# Fitting a minibinder to an Enterococcus nucleotidyltransferase family protein

A surface that mixes greasy side chains with hydroxyls and carboxylates poses two problems at once: a binder must cover the nonpolar groups and also compensate any polar group it strips of water. This site on a nucleotidyltransferase family protein from Enterococcus is such a surface, with tryptophans and leucines beside serines and aspartates in its helices and loops.

Target sequence: MNNLLTEEQVCRWLEEDQQMMSLLRIIQSWHLPDCWLVAGTLRTFLWNRLSQKENQARDVDVIFFDPTLSYSDSEAWGASLASQYPQINWEIKNQAWMHQHNFADEEPYTSSLEAVSKYPETCTALACRLQGKKVEFVALWGLQDLANFRVRPTPQFAQSERYLQVYRQRVAKKNWATLWPALKIEG

Starting 66-residue minibinder: NKKEEDYELAKKIVKELMEEMGIDDVNIYFIALRELVKVAQEQGGDEEILREKAKAYIEKLLKEQQ

Predicted starting complex, target first:
Amino acid sequence: MNNLLTEEQVCRWLEEDQQMMSLLRIIQSWHLPDCWLVAGTLRTFLWNRLSQKENQARDVDVIFFDPTLSYSDSEAWGASLASQYPQINWEIKNQAWMHQHNFADEEPYTSSLEAVSKYPETCTALACRLQGKKVEFVALWGLQDLANFRVRPTPQFAQSERYLQVYRQRVAKKNWATLWPALKIEG
Amino acid sequence: NKKEEDYELAKKIVKELMEEMGIDDVNIYFIALRELVKVAQEQGGDEEILREKAKAYIEKLLKEQQ
Repeated sequence: MNNLLTEEQVCRWLEEDQQMMSLLRIIQSWHLPDCWLVAGTLRTFLWNRLSQKENQARDVDVIFFDPTLSYSDSEAWGASLASQYPQINWEIKNQAWMHQHNFADEEPYTSSLEAVSKYPETCTALACRLQGKKVEFVALWGLQDLANFRVRPTPQFAQSERYLQVYRQRVAKKNWATLWPALKIEG
Repeated sequence: NKKEEDYELAKKIVKELMEEMGIDDVNIYFIALRELVKVAQEQGGDEEILREKAKAYIEKLLKEQQ
């Protein structure tokens, strides 16, 4: 498979999808700093479009970056925002406190997009937001792996055996190959 | 230590103001808290000055919701 997918095409697909735009408008209304819809929500959307499938994402993954709020206040704020739309399974996380999720010796992030660049898979390192009426979309490691149904670790997770084992364990727990049989898992 | 003290002072101020003003909107609370923590940590912890700034900011947020 050698599909070509551009960020411009992703923006068009997002802008024409009523459900995705509804989510982006809600997220925009929260006025969270450095706030993005990310990760599996976008990956599932794009793989569905590319494969003409209707697999359901479990979560709507939202991140923001605010080092001025404590971890506990960040969690309380996220829970309050999620409760406004309880029919949606929100995950809202302040990335200022997420750098030690895998290993205690990790350095703090400086932005939400830095956190996204360090996700386990290149196909997961995706972010979008609504700026005014226009969608902004970023693929931190490009779209070539995603467009060709390749699952590869990001540089953060390819850097050492300990990171690579976390990547492998995470991918082994996912049921992606059942949902998208064309997937090639590498690393 | 100083940053944690300024954080707790900002929380106290925002909680008290919102009670006095009769505001129970949790989103206003957190937006105001975030802003006041920044001000307190950058400019110091003079409570009366911080309180005046916090009140003005909360009033601005209320107007933006109308």

The binder's second helix supplies most of the starting interface, spanning from target W77 to the target loop that holds D66, T68 and L69. Its first helix adds Y7 and K11. All structures and binding outcomes here are a computer model's predictions, not measurements. Each candidate is made from the incumbent, the best design so far, and compared with it. Mutations always refer to the binder.

## Candidate 1: K53D

Binder K53, in helix 3, has no steady contact with the target. The candidate scores level with the incumbent and is not kept. Aspartate finds no partner either, which probably explains why reversing the charge matters so little.

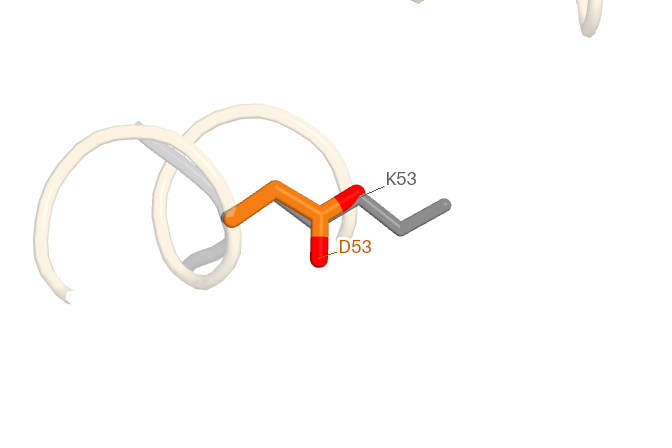
K53D, with no target residue near enough to draw; close-ups show old side chains in gray, new ones in orange and target residues in blue. Throughout, dashed lines are the polar contacts of just the one model drawn; the description keeps to bonds found in a majority of the models.

## Candidate 2: V37S

Binder V37, in helix 2, rests against target T68. The calculation strongly disfavors serine, and no reliable complex emerges. A small polar side chain probably cannot replace valine's nonpolar contact with the threonine.

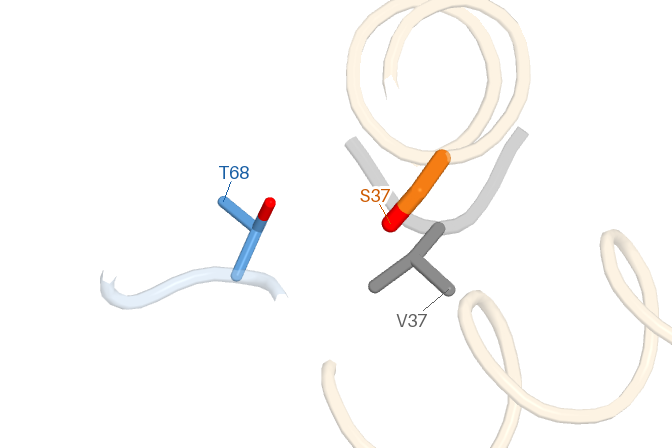
V37S beside target T68.

## Candidate 3: V26S

Binder V26, early in helix 2, only grazes target S80. This candidate scores above the incumbent and replaces it. The new serine hydrogen-bonds to target S80, suggesting that a hydroxyl suits this polar neighbor better than a methyl does.

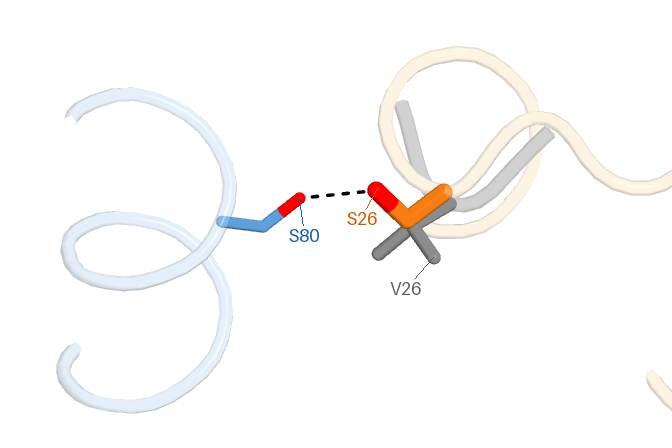
V26S beside target S80.

## Candidate 4: N27Y/F30W/R34L/K38R

In binder helix 2, N27 hydrogen-bonds to target W77, and F30 lies against target D73, A76 and W77. Binder R34 contacts target P33 and forms a salt bridge with target D66, while K38 touches target T68. The combination scores far below the incumbent, with no dependable pose. Larger rings may crowd the interface, and leucine cannot form a salt bridge, but these effects are not separated.

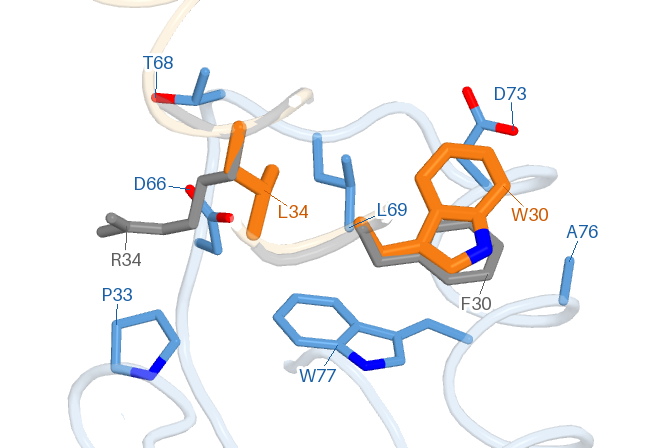
R34L and F30W overlaid on the incumbent's pose, near target D66, D73 and W77.

## Candidate 5: N27V

Here binder N27, the hydrogen-bond partner of target W77, changes alone. Valine is heavily disfavored, and the binder's placement becomes uncertain. Similar to asparagine in size, it has no side-chain hydrogen-bonding group, so the missing amide is a likely cause.

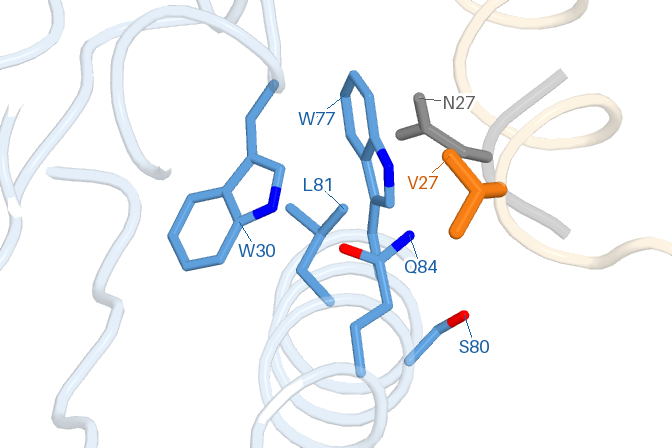
N27V among target W30, W77 and L81.

## Candidate 6: N27L

Leucine now replaces the same asparagine bonded to target W77. The result falls far below the incumbent. Leucine packs against target W30, but the hydrogen bond is gone, and nonpolar contact apparently does not make up for it.

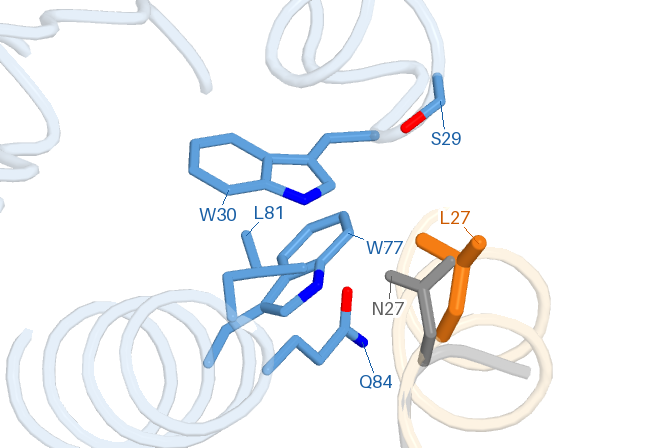
N27L among target W30, W77 and L81.

## Candidate 7: I31Q

Binder I31, in helix 2, leans on target W77. The calculation favors glutamine, and I31Q joins V26S in the incumbent. Glutamine retains the packing and adds hydrogen bonds to the backbone of target W30 and H31. Meanwhile, binder R34 gains packing with target W77 and loses it with target D66. The likely advantage is that glutamine's methylenes can cover the ring while its amide reaches the main chain.

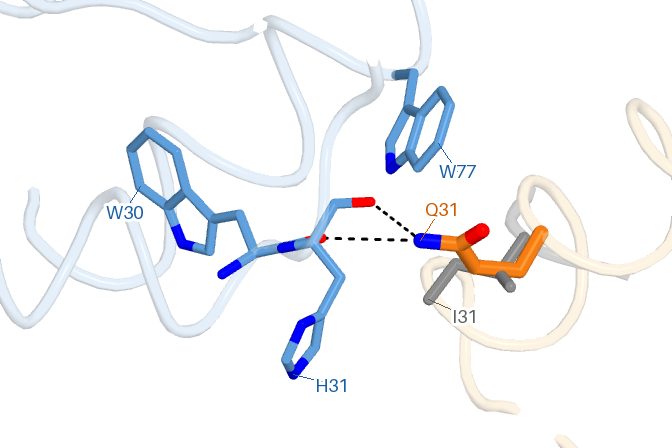
I31Q with target W30, H31 and W77.

## Candidate 8: D24E

Binder D24 sits in a loop and makes no lasting target contact. The score is essentially unchanged, so the incumbent stays. Glutamate carries the same charge one methylene farther out and still does not engage the target.

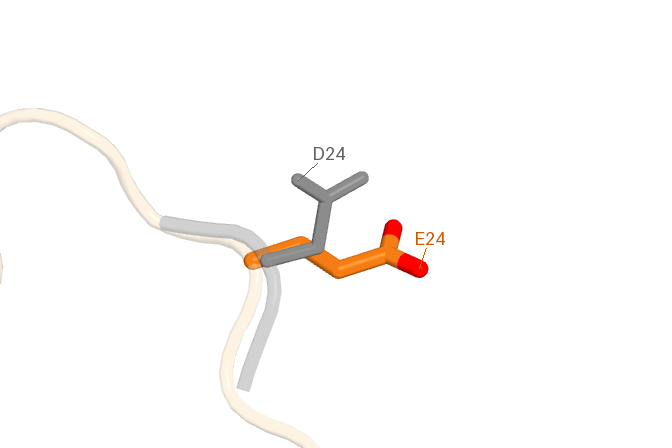
D24E, with no target residue close enough to show.

## Candidate 9: D6N/M18A/L36A/K38I

Binder D6 and M18 in helix 1 and L36 in helix 2 lack steady target contacts, and K38 now only brushes target T68. Together the mutations score above the incumbent, and all four are carried forward. Binder I38 packs against target T68, while the other three remain out of contact.

Elsewhere, binder N27 gains a hydrogen bond to the backbone of target W30 and packing with target L81, and binder R34 again packs against target D66. A slight reseating of the helix could explain this, although no single mutation can be credited.

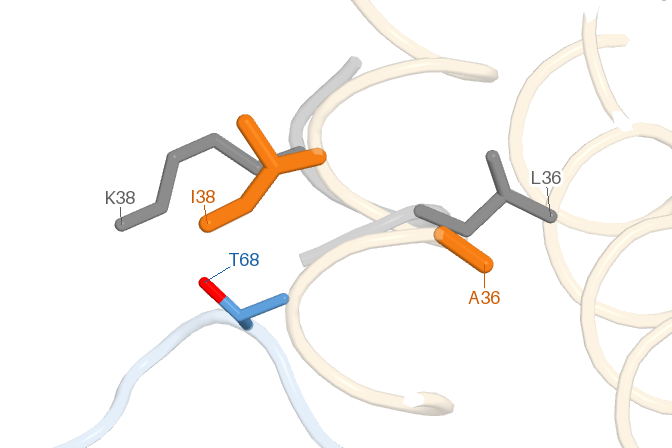
K38I and L36A, with target T68.

## Candidate 10: S26T/Q31I/V37I/I38E

Binder S26 bonds to target S80, and Q31 to the backbone of target W30 and H31. Binder V37 and I38 both touch target T68. This set is strongly disfavored.

Threonine keeps the bond to target S80, positions 37 and 38 still touch target T68, and glutamate even hydrogen-bonds to it. Binder I31, however, retains only the packing on target W77. Binder N27 also loses target W30 and L81, and binder L33 loses target D73. The lost backbone bonds are a plausible cause, though not an isolated one.

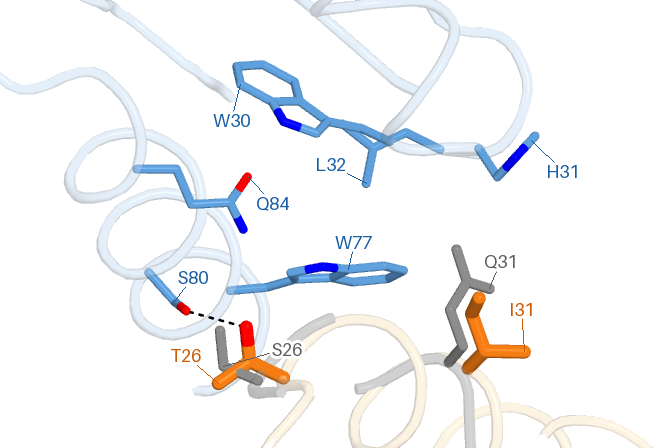
Q31I and S26T near target W30, H31, W77 and S80.

## Candidate 11: Y7L/S26Q/R34K/I38N

Binder Y7 packs against target L69 and S70 and hydrogen-bonds to target S70 and D73. Binder R34 now spans target P33, D66, T68, L69 and W77, while S26 and I38 meet target S80 and T68, respectively. The candidate lands far below the incumbent and cannot be placed with confidence. Losing tyrosine's hydroxyl may contribute, as may trading arginine's broad guanidinium for lysine's compact charge.

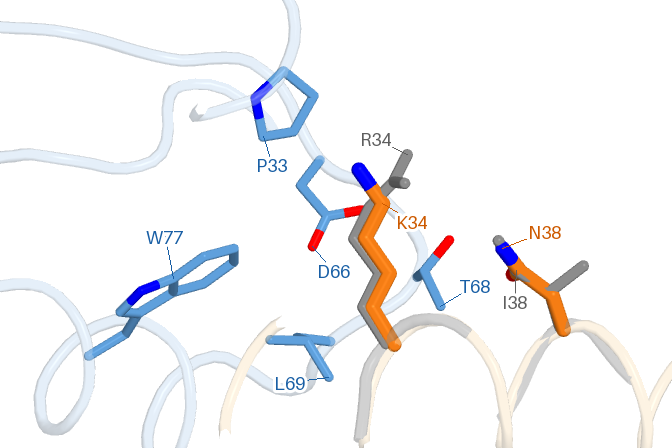
R34K and I38N overlaid on the incumbent's pose, near target D66, T68 and W77.

## Candidate 12: L33Y

Binder L33, in helix 2, nestles against target L69 and D73. Tyrosine scores far lower and yields no trustworthy pose. Its long, rigid side chain is probably too large for the space leucine fills.

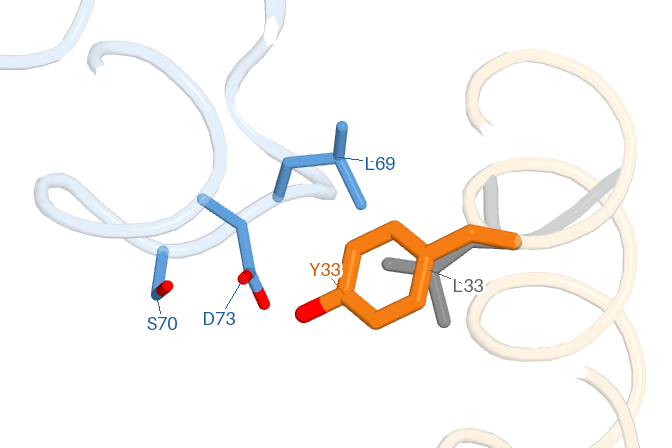
L33Y overlaid on the incumbent's pose, near target L69, S70 and D73.

## Candidate 13: K11H/Q31T/L33V/R34Y

Binder K11 and R34 form salt bridges with target D73 and D66, respectively. Binder Q31 bonds to the target backbone, and L33 touches target L69 and D73. The calculation heavily disfavors the set and leaves the binding geometry unresolved. Both salt bridges are presumably lost, and the shorter threonine and valine may not reach the old partners.

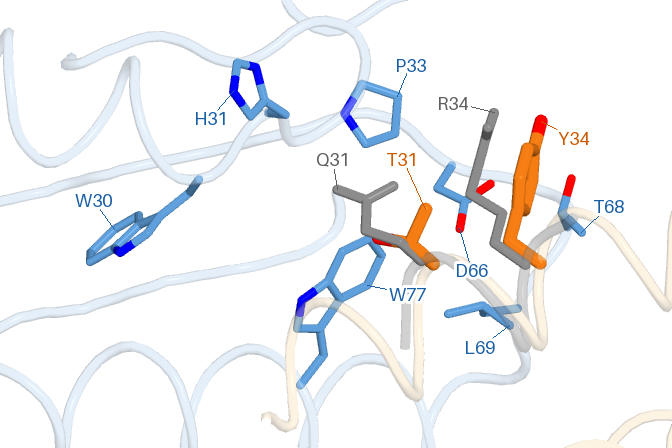
R34Y and Q31T overlaid on the incumbent's pose, near target W30, H31, D66 and W77.

## Candidate 14: Y7E

Binder Y7, which contacts target L69, S70 and D73, now changes alone. Glutamate scores far below the incumbent. It makes no steady target contact, and packing is also lost between binder L33 and target D73 and between binder R34 and target W77. The tyrosine seems to help seat the wider interface, and target D73 may repel an incoming carboxylate.

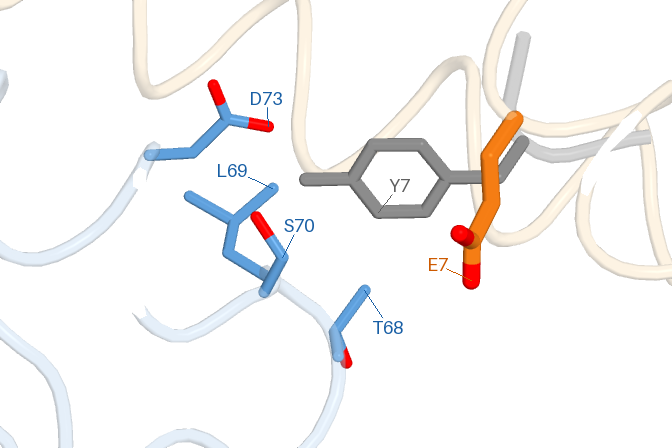
Y7E near target L69, S70 and D73.

## Candidate 15: E52A

Binder E52, in helix 3, has no regular partner on the target. Alanine is neither favored nor disfavored and is not adopted. It too makes no contact, consistent with a position outside the interface.

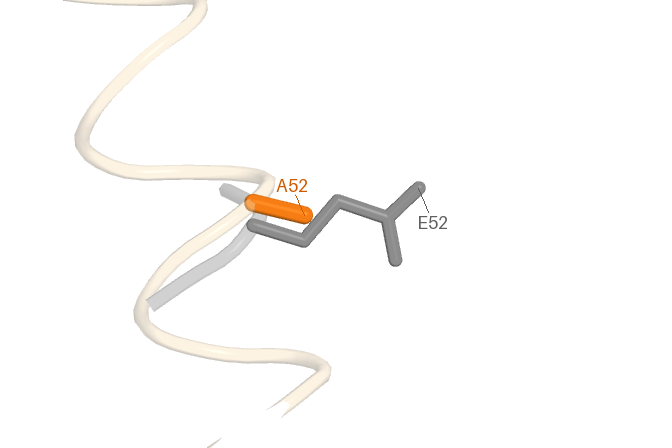
E52A, with no target residue within drawing range.

## Candidate 16: Y7R/S26I/Q31K/Q41K

Binder Y7 hydrogen-bonds to target S70 and D73, S26 to target S80, and Q31 to target W30 and H31. Binder Q41, in helix 2, has no steady contact. The score drops far below the incumbent's, and no convincing pose is found. Disturbing three hydrogen-bonding positions at once is the likely reason.

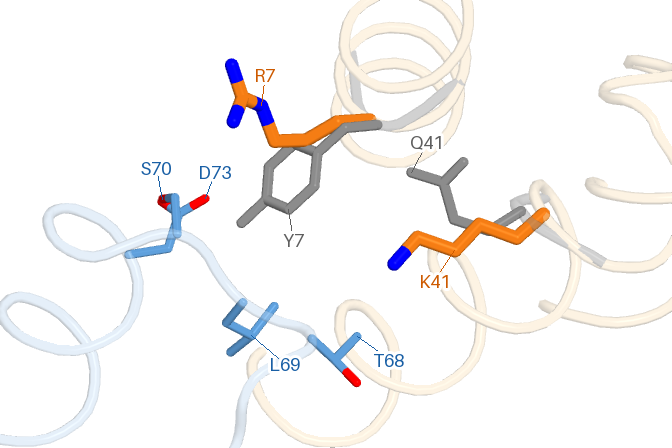
Y7R and Q41K overlaid on the incumbent's pose, near target L69, S70 and D73.

## Candidate 17: F30I/L33V/R34A/V37I

Binder F30, L33, R34 and V37 form a strip along helix 2 that covers the target from W77 to T68. Their joint replacement is strongly disfavored, leaving the binder's position in doubt. Three side chains shrink, which probably opens gaps, and alanine cannot pair with the charge of target D66.

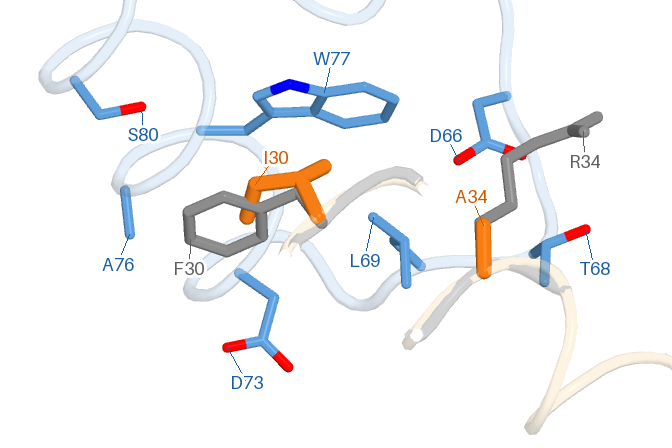
R34A and F30I overlaid on the incumbent's pose, near target D66, A76 and W77.

## Candidate 18: N27M/F30Y/R34F/I38L

Binder N27 bonds to target W30 and W77, and F30 covers target D73, A76 and W77. Binder R34 pairs with target D66, and I38 touches target T68. This candidate scores far below the incumbent, without a credible pose. Loss of the amide and the salt bridge could account for it, but the individual effects are unknown.

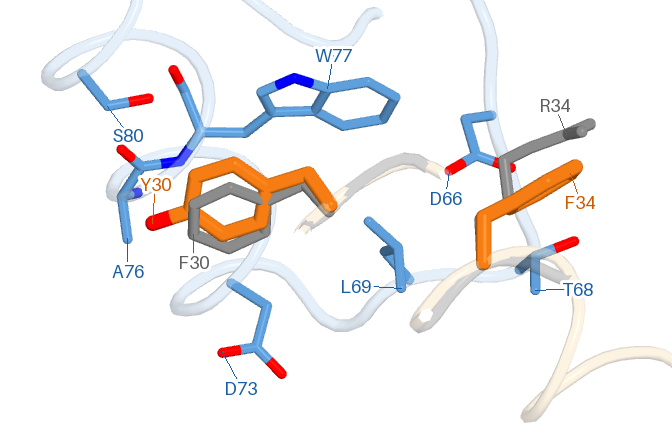
R34F and F30Y overlaid on the incumbent's pose, near target D66, D73 and W77.

## The resulting design: D6N/M18A/V26S/I31Q/L36A/K38I

Candidate 9 is the best design overall. It scores far above the starting minibinder, and its interface is predicted with confidence.

Final sequence: NKKEENYELAKKIVKELAEEMGIDDSNIYFQALREAVIVAQEQGGDEEILREKAKAYIEKLLKEQQ

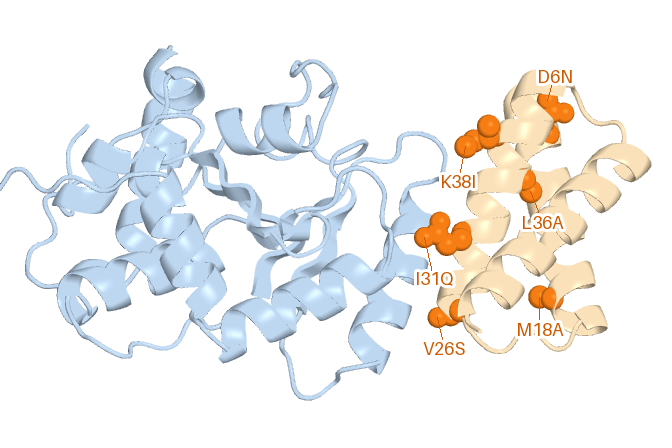
The final complex, with the target in pale blue, the binder in pale orange and side chains that differ from the start as orange spheres.

## What this target wants from a binder

Near target W30, W77 and S80, the predictions favor neutral hydrogen-bonding side chains: serine at binder position 26, asparagine at 27 and glutamine at 31. Despite the neighboring tryptophans, aliphatic residues score lower at all three positions in single-mutation comparisons.

Toward target T68, L69 and D73, they favor well-fitted packing, with leucine at binder position 33, valine at 37 and a tyrosine at 7 that also hydrogen-bonds. Binder F30 and I38 add nonpolar contact, and binder K11 and R34 pair with the target's aspartates, although these four positions are only ever varied alongside others.

The calculation argues against a carboxylate at binder position 7, a bulky ring at 33, a small polar residue at 37, and combinations that remove several polar contacts together. Single mutations away from the interface, at 24, 52 and 53, leave predicted binding about the same.